Mutations in a nanobody designed against a Listeriaceae ABM domain-containing protein

A lysine on a target helix lay at the center of the modelled binding site, offering both a charged tip and a long hydrocarbon stem. The target was an ABM domain-containing protein from Listeriaceae, and the binder was a nanobody. All structures and binding effects described here were computed by a predictive model, and none was measured in a laboratory.

Target sequence: MKIAFGLITKFKAHPGNRKALVNILLEAATGLDKYNACIQYVVSVNEDDPDTVIVTEVWTDSGHHKASLDNEEVKAVIERAKPLIASIEKSVSMDVVGGKGL

Starting nanobody: QVQLQESGGGLVQAGGSLRLSCAASGRTSSVISLGWFRKAPGKEREFVAAIGLKSGNKYYADSVKGRFAFSRDNAKNTVYLQMNSLKPEDTAVYYCVAIDDYYDSDGHLQLDHYWGQGTQVTVSS

Residues were numbered sequentially along each chain, without an antibody numbering scheme. At the start, that lysine, Lys82, formed a salt bridge with Asp101 in the binder's third binding loop, CDR3, which also reached target Ile85, Ile88 and the strand from Ser91 to Ser93. CDR2 hydrogen-bonded to target Glu79, while framework residues covered target His14, Pro15, Pro83 and Leu84. Each round mutated the incumbent, the best nanobody so far, and was judged against it.

Round 1 put aspartate in place of Leu111 in CDR3, and computed binding went down sharply. The leucine had rested against target Lys82 and Ile85, whereas the mutant could not be placed reliably on the target. Even with a lysine nearby, a short, charged side chain was probably costly to bury among these hydrocarbon groups.

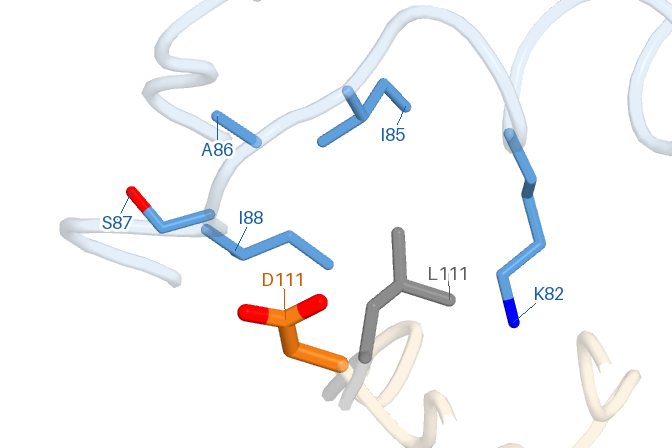
Aspartate (orange) in place of the binder's Leu111 (gray), with target residues including Lys82, Ile85 and Ile88 in blue. Only one of the repeated predictions is pictured each time, with dashes for its possible hydrogen bonds; the discussion ignores those that don't recur across predictions.

In round 2, glutamate in place of Ile99 and histidine in place of Asp101, both in CDR3, were predicted to destabilize the complex greatly. Ile99 had lain against target Pro83, and Asp101 had paired with target Lys82. No dependable arrangement emerged for the mutant. Losing either the nonpolar contact or the charge pair could have been responsible.

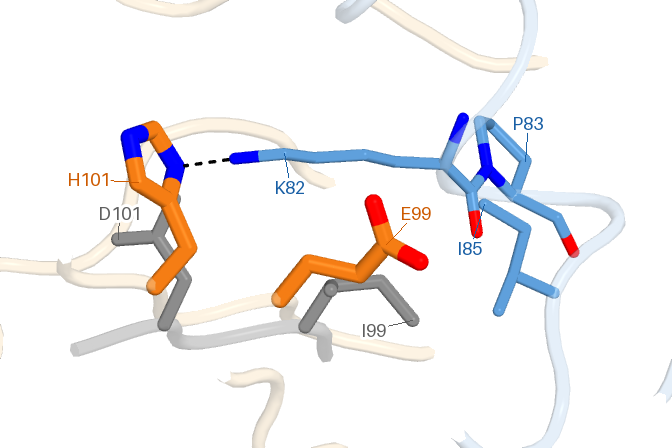
Glutamate in place of Ile99 and histidine in place of Asp101, beside target Lys82, Pro83 and Ile85.

Round 3 combined aspartate in place of Leu109 with isoleucine in place of His113, again in CDR3. Predicted binding was much weaker, and the binder's position became uncertain. Leu109 had contacted target Lys82 and Ile88, while His113 had touched target Ala86 and hydrogen-bonded to His14 and the Ile85 backbone. The pair put charge at a nonpolar contact and hydrocarbon at a polar one, both plausible mismatches.

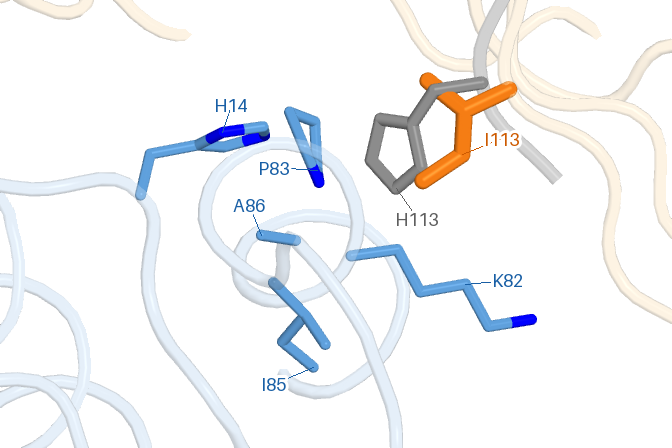
Isoleucine in place of His113, overlaid on the incumbent's pose near target His14, Ile85 and Ala86.

With leucine in place of Ile32 in CDR1 and lysine in place of His113, computed binding went up sharply in round 4. Leu32 only grazed target Lys82, which the isoleucine had pressed against. Lys113 gave up the contact with target Ala86 but kept the hydrogen bond to His14 and bonded to the backbone of Lys82, Pro83 and Ile85. Binder Asn57 also gained a hydrogen bond to target Glu79. A flexible, positive side chain likely suited the carbonyl oxygens exposed at the helix end, although neither mutation was tested alone. This design became the incumbent.

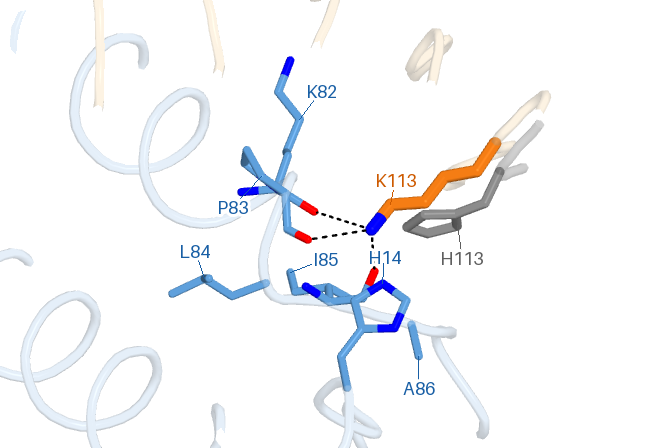
Lysine in place of His113, with target His14 and the stretch from Lys82 to Ala86.

Asparagine in place of Gly52 in CDR2 was predicted to diminish binding in round 5. The glycine had scarcely reached target Glu79, whereas the asparagine leaned on it and formed a hydrogen bond. These added contacts did not explain the decline; the loop may have needed glycine's small size or backbone freedom.

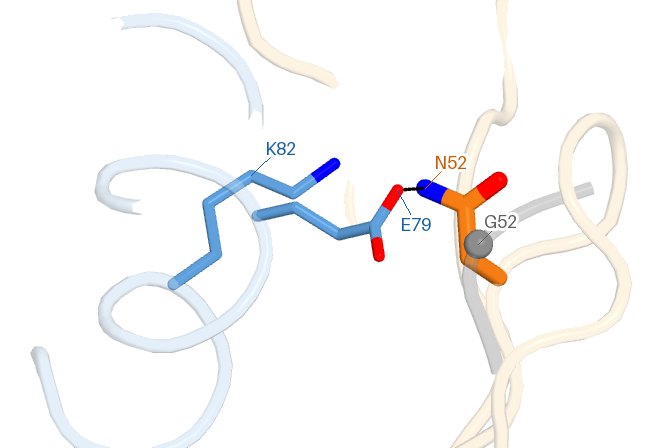
Asparagine in place of Gly52, near target Glu79 and Lys82.

Round 6 introduced isoleucine in place of His108 and phenylalanine in place of Leu109 in CDR3, and predicted binding was weaker. Ile108 lay along target Ser91, Val92 and Ser93 but lacked the histidine's hydrogen bond to Ser93. Phe109 retained target Ile88 and reached Phe11, and binder Ser33 gained a hydrogen bond to target Lys82. The extra contact perhaps failed to repay the lost bond to the strand, or the ring may have fitted poorly.

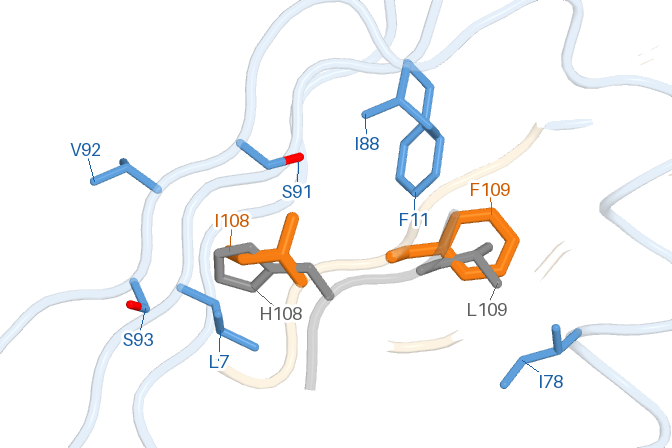
Isoleucine in place of His108 and phenylalanine in place of Leu109, with target Phe11, Ile88 and Ser91 to Ser93.

Glutamine in place of both Gly52 and Tyr59 in CDR2, tested in round 7, was predicted to diminish binding severely. Tyr59 had covered target Glu79 and Arg80 and hydrogen-bonded to Glu79, whereas Gln59 engaged only Arg80, touching it and bonding to its backbone. Gln52 settled against target Glu79, but binder Asn57 lost its bond to that residue. Depriving the glutamate of hydrogen-bond donors was a likely cause.

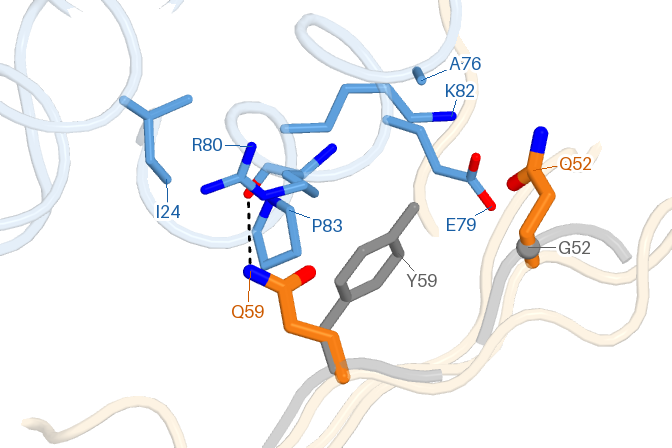
Glutamine in place of Gly52 and of Tyr59, with target residues including Glu79, Arg80 and Pro83.

Round 8 paired tryptophan in place of Ser33 in CDR1 with phenylalanine in place of Tyr59. Computed binding went down steeply, leaving no trustworthy model of the complex. Ser33 had sat at the fringe of target Glu79 and Lys82, where a bulky indole may have lacked room. Phenylalanine also removed the hydroxyl with which Tyr59 could bond to target Glu79, so either mutation could have contributed.

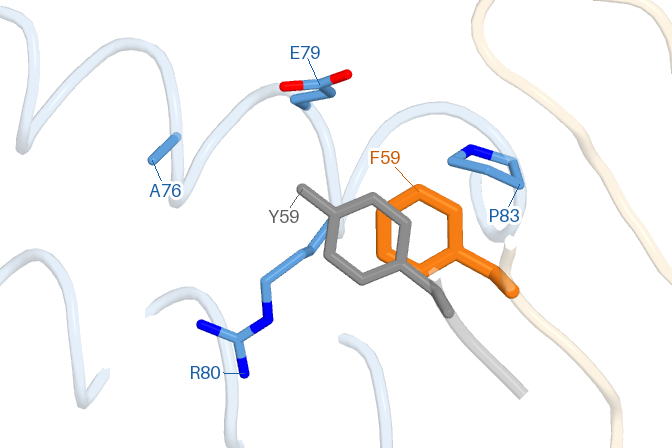
Phenylalanine in place of Tyr59, beside target Ala76, Glu79, Arg80 and Pro83.

In round 9, phenylalanine in place of Leu111 was predicted to destabilize the complex. The ring kept the leucine's contacts with target Lys82 and Ile85 and added Ile78 and Ile88, but binder Asp101 no longer nestled against Lys82. The larger side chain appeared to win contact at a neighbor's expense, suggesting that size mattered here as well as nonpolar character.

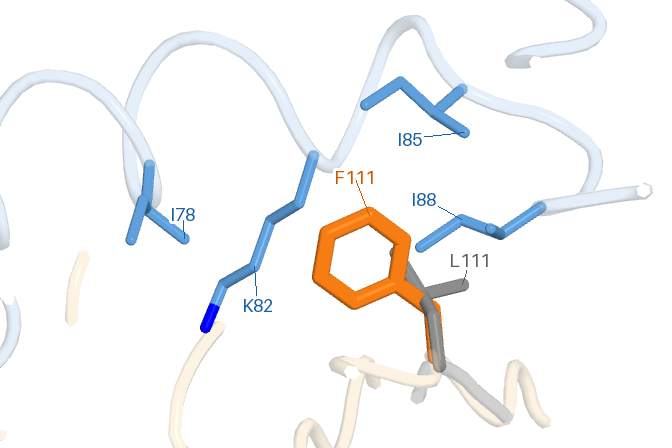
Phenylalanine in place of Leu111, among target Ile78, Lys82, Ile85 and Ile88.

Glutamate in place of Tyr103 and tyrosine in place of Gln110, both in CDR3, gave weaker predicted binding in round 10. Position 103 still met target Leu69, and position 110 still only brushed target Ile88. Binder His108 gained a bond to the backbone of target Ser93, while binder Leu109 lost its hold on target Ile88. That loss, or a carboxylate set against a leucine, might have accounted for the result.

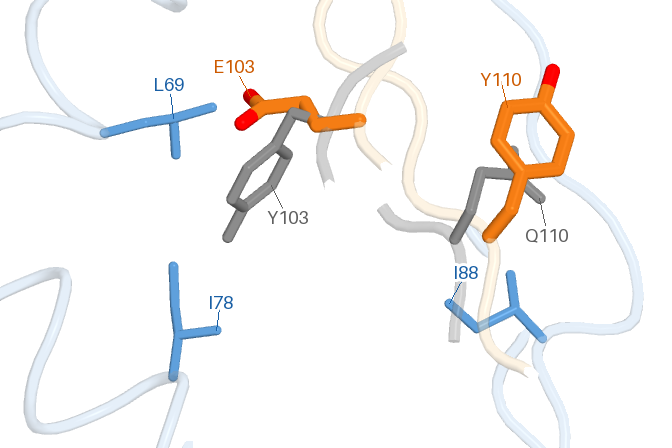
Glutamate in place of Tyr103 and tyrosine in place of Gln110, with target Leu69, Ile78 and Ile88.

Round 11 tested histidine in place of Ser55 in CDR2 with leucine in place of His108, and computed binding went down. His55 bonded to target Glu79, as the serine had, and also lay against it and Ala76. The binder's backbone at positions 53 to 55 gained bonds to Glu79, and its Lys54 formed a salt bridge with target Glu72. However, binder Asn57 and Tyr59 lost their bonds to Glu79, and binder Glu44 left target Pro15. Leu108, like isoleucine earlier, covered the target strand without bonding to Ser93. The new interactions apparently did not make up for those displaced.

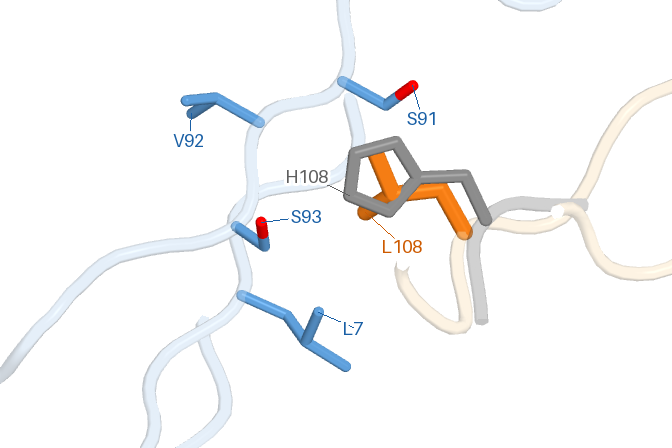
Leucine in place of His108, beside target Leu7, Ser91, Val92 and Ser93.

Serine in place of Lys54 in CDR2 and phenylalanine in place of Tyr103 were predicted to stabilize the complex in round 12. Position 54 had no persistent target contact before or after. Phe103 kept target Leu69 and added Ile78, which binder Asp101 now touched as well. A ring without a hydroxyl plausibly suited this nonpolar patch, though an indirect effect of Ser54 could not be excluded. Both mutations were carried forward.

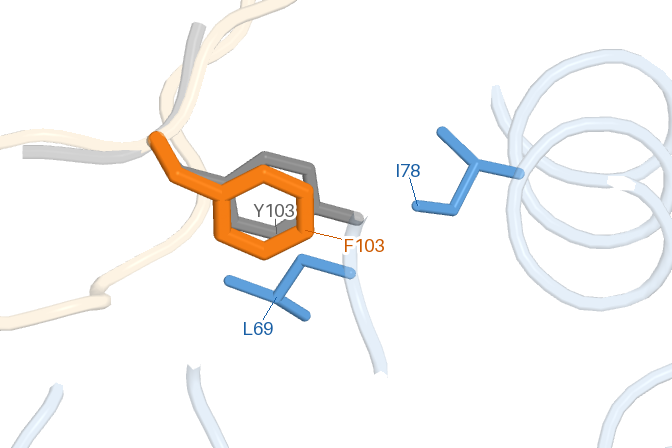
Phenylalanine in place of Tyr103, with target Leu69 and Ile78.

In round 13, arginine in place of Ser33 and valine in place of Phe103 made predicted binding far weaker. The mutant had no reliable placement from which to read contacts. Valine may have been too short to span target Leu69 and Ile78 as the ring had, while arginine brought bulk and positive charge near target Lys82, which the serine had only skimmed.

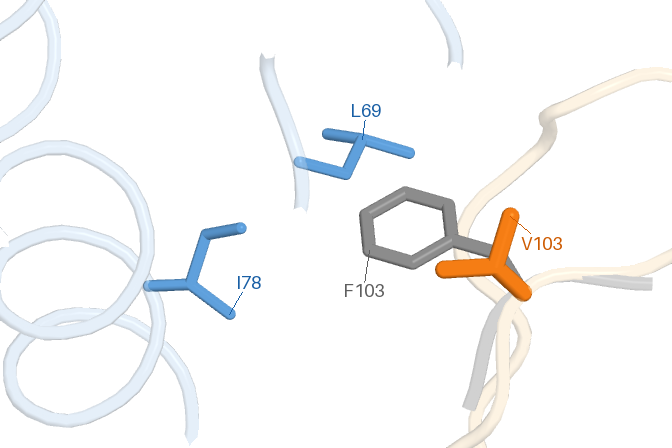
Valine in place of Phe103, with target Leu69 and Ile78.

Serine in place of Asp101, the sole mutation of round 14, was predicted to diminish binding greatly. The serine still touched and hydrogen-bonded to target Lys82, but the salt bridge and the contact with Ile78 were gone. The binder shifted: its Phe47 moved from target Pro83 and Leu84 to His14, its Glu44 left Pro15, and its Ser33 and Tyr59 met Pro83. The charge pair thus seemed to hold the nanobody in register as a neutral hydrogen bond could not.

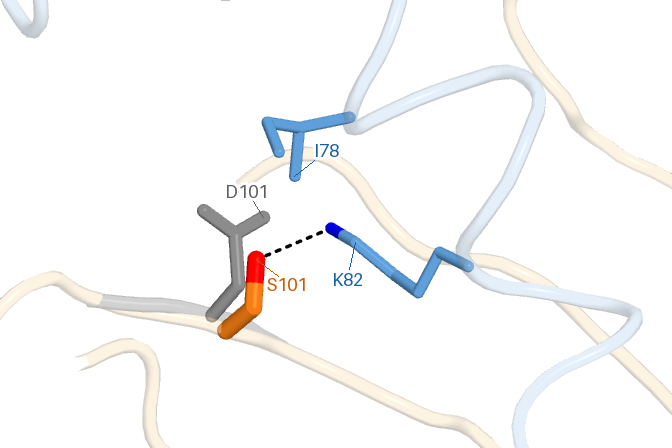
Serine in place of Asp101, next to target Ile78 and Lys82.

When round 15 put valine in place of Asn57 in CDR2, computed binding went down. The asparagine had hydrogen-bonded to target Glu79, whereas valine found no lasting contact. Binder Tyr59 also let go of Glu79, and in the framework Glu44 lost target Pro15 as Phe47 gained His14. Asn57 probably helped organize the polar groups around the glutamate.

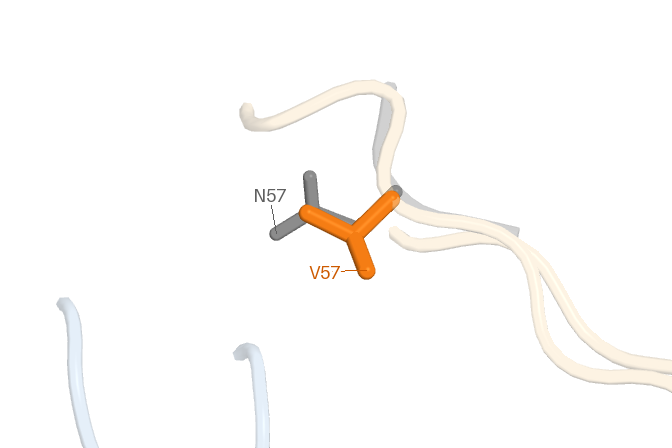
Valine in place of Asn57, with the earlier binder overlaid on the new pose and no target residue near enough to draw.

Round 16 placed serine in place of Val31 in CDR1, and predicted binding was stronger. Both residues hydrogen-bonded to target Lys82 through their own backbone, and binder Lys113 lost its bond to the backbone of target Pro83. The contacts therefore did not explain the gain, although a small polar side chain may have suited the loop better. The mutant became the incumbent.

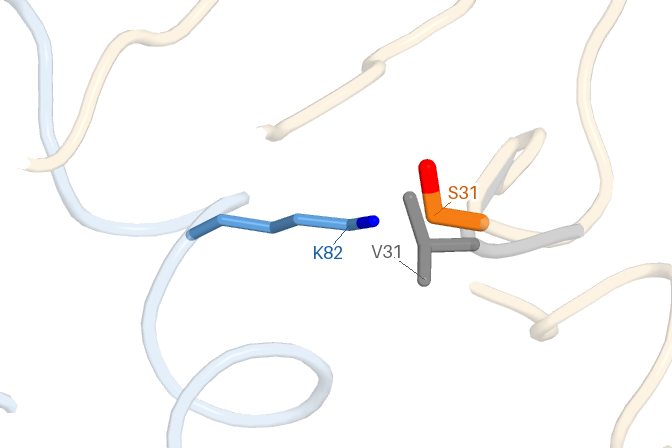
Serine in place of Val31, beside target Lys82.

Valine in place of Leu111 left computed binding essentially unchanged in round 17. The leucine had touched target Lys82, Ile85 and Ile88, of which valine retained only Lys82. Binder Lys113 gained a bond to the target Lys82 backbone and a contact with Pro83, while binder Ala50 lost Pro83. The position seemed to tolerate a smaller aliphatic residue better than it had tolerated charge or a ring. Leu111 was retained.

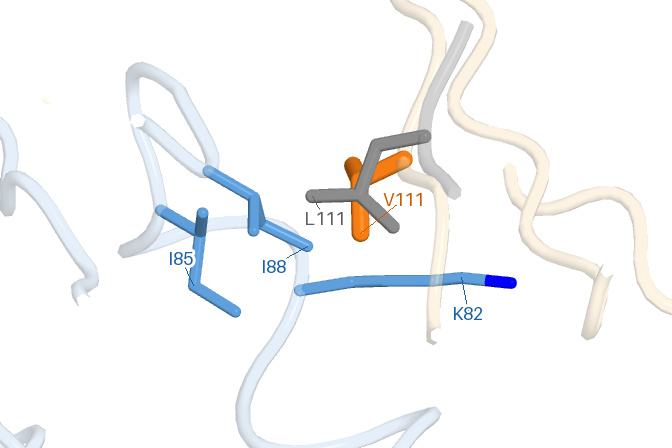
Valine in place of Leu111, with target Lys82, Ile85 and Ile88.

In round 18, threonine in place of Ser105 in CDR3 made no appreciable difference to predicted binding. Neither residue engaged the target consistently, so the added methyl group presumably had little to act on. The incumbent stood.

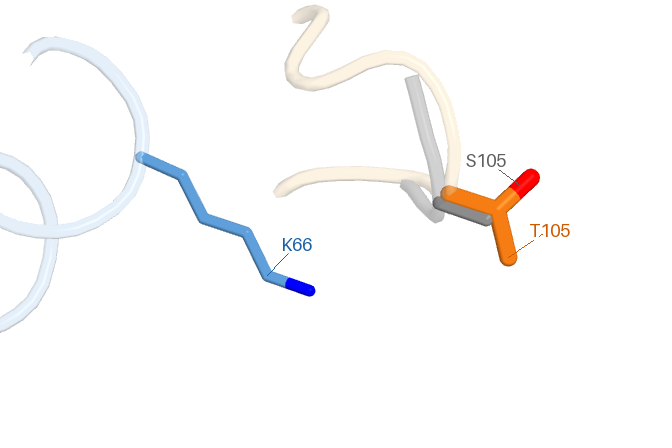
Threonine in place of Ser105, with target Lys66.

The best design overall came from round 16, and its predicted binding was much stronger than that of the starting nanobody, with a confidently modelled interface. It carried serine in place of Val31, leucine in place of Ile32, serine in place of Lys54, phenylalanine in place of Tyr103 and lysine in place of His113.

Final nanobody: QVQLQESGGGLVQAGGSLRLSCAASGRTSSSLSLGWFRKAPGKEREFVAAIGLSSGNKYYADSVKGRFAFSRDNAKNTVYLQMNSLKPEDTAVYYCVAIDDYFDSDGHLQLDKYWGQGTQVTVSS

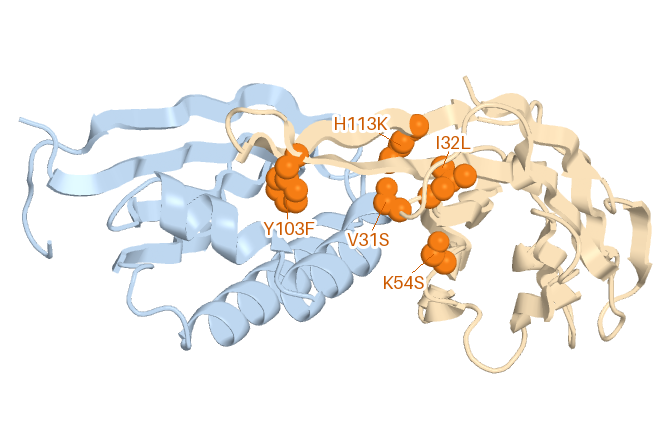
The whole final complex, with the target in pale blue, the binder in pale orange and side chains that differ from the start as orange spheres.

Taken together, the predictions favored a binder that enclosed target Lys82, with Asp101 pairing with its charge, the backbone of position 31 hydrogen-bonding to it, and aliphatic residues at 99 and 111 alongside. They favored nonpolar cover of target Leu69, Ile78 and Ile88 by binder Phe103 and Leu109, and of target His14, Pro83 and Leu84 by framework Phe37 and Phe47. The preferred polar partners were binder Ser55, Asn57 and Tyr59 for target Glu79, binder His108 for target Ser93, and binder Lys113 for target His14 and the Ile85 backbone. Support for the choices at 55, 59, 99, 103, 108, 109 and 113 rested on paired mutations and was correspondingly less certain.

The predictions disfavored removing the binder's acid at 101, placing an acid or an aromatic ring at 111, enlarging Gly52 and making position 57 nonpolar. Paired mutations also argued against bulk at 33 and acids at the other nonpolar contacts. Additional contacts alone were a poor guide, since several designs that gained them while disturbing existing ones had weaker predicted binding.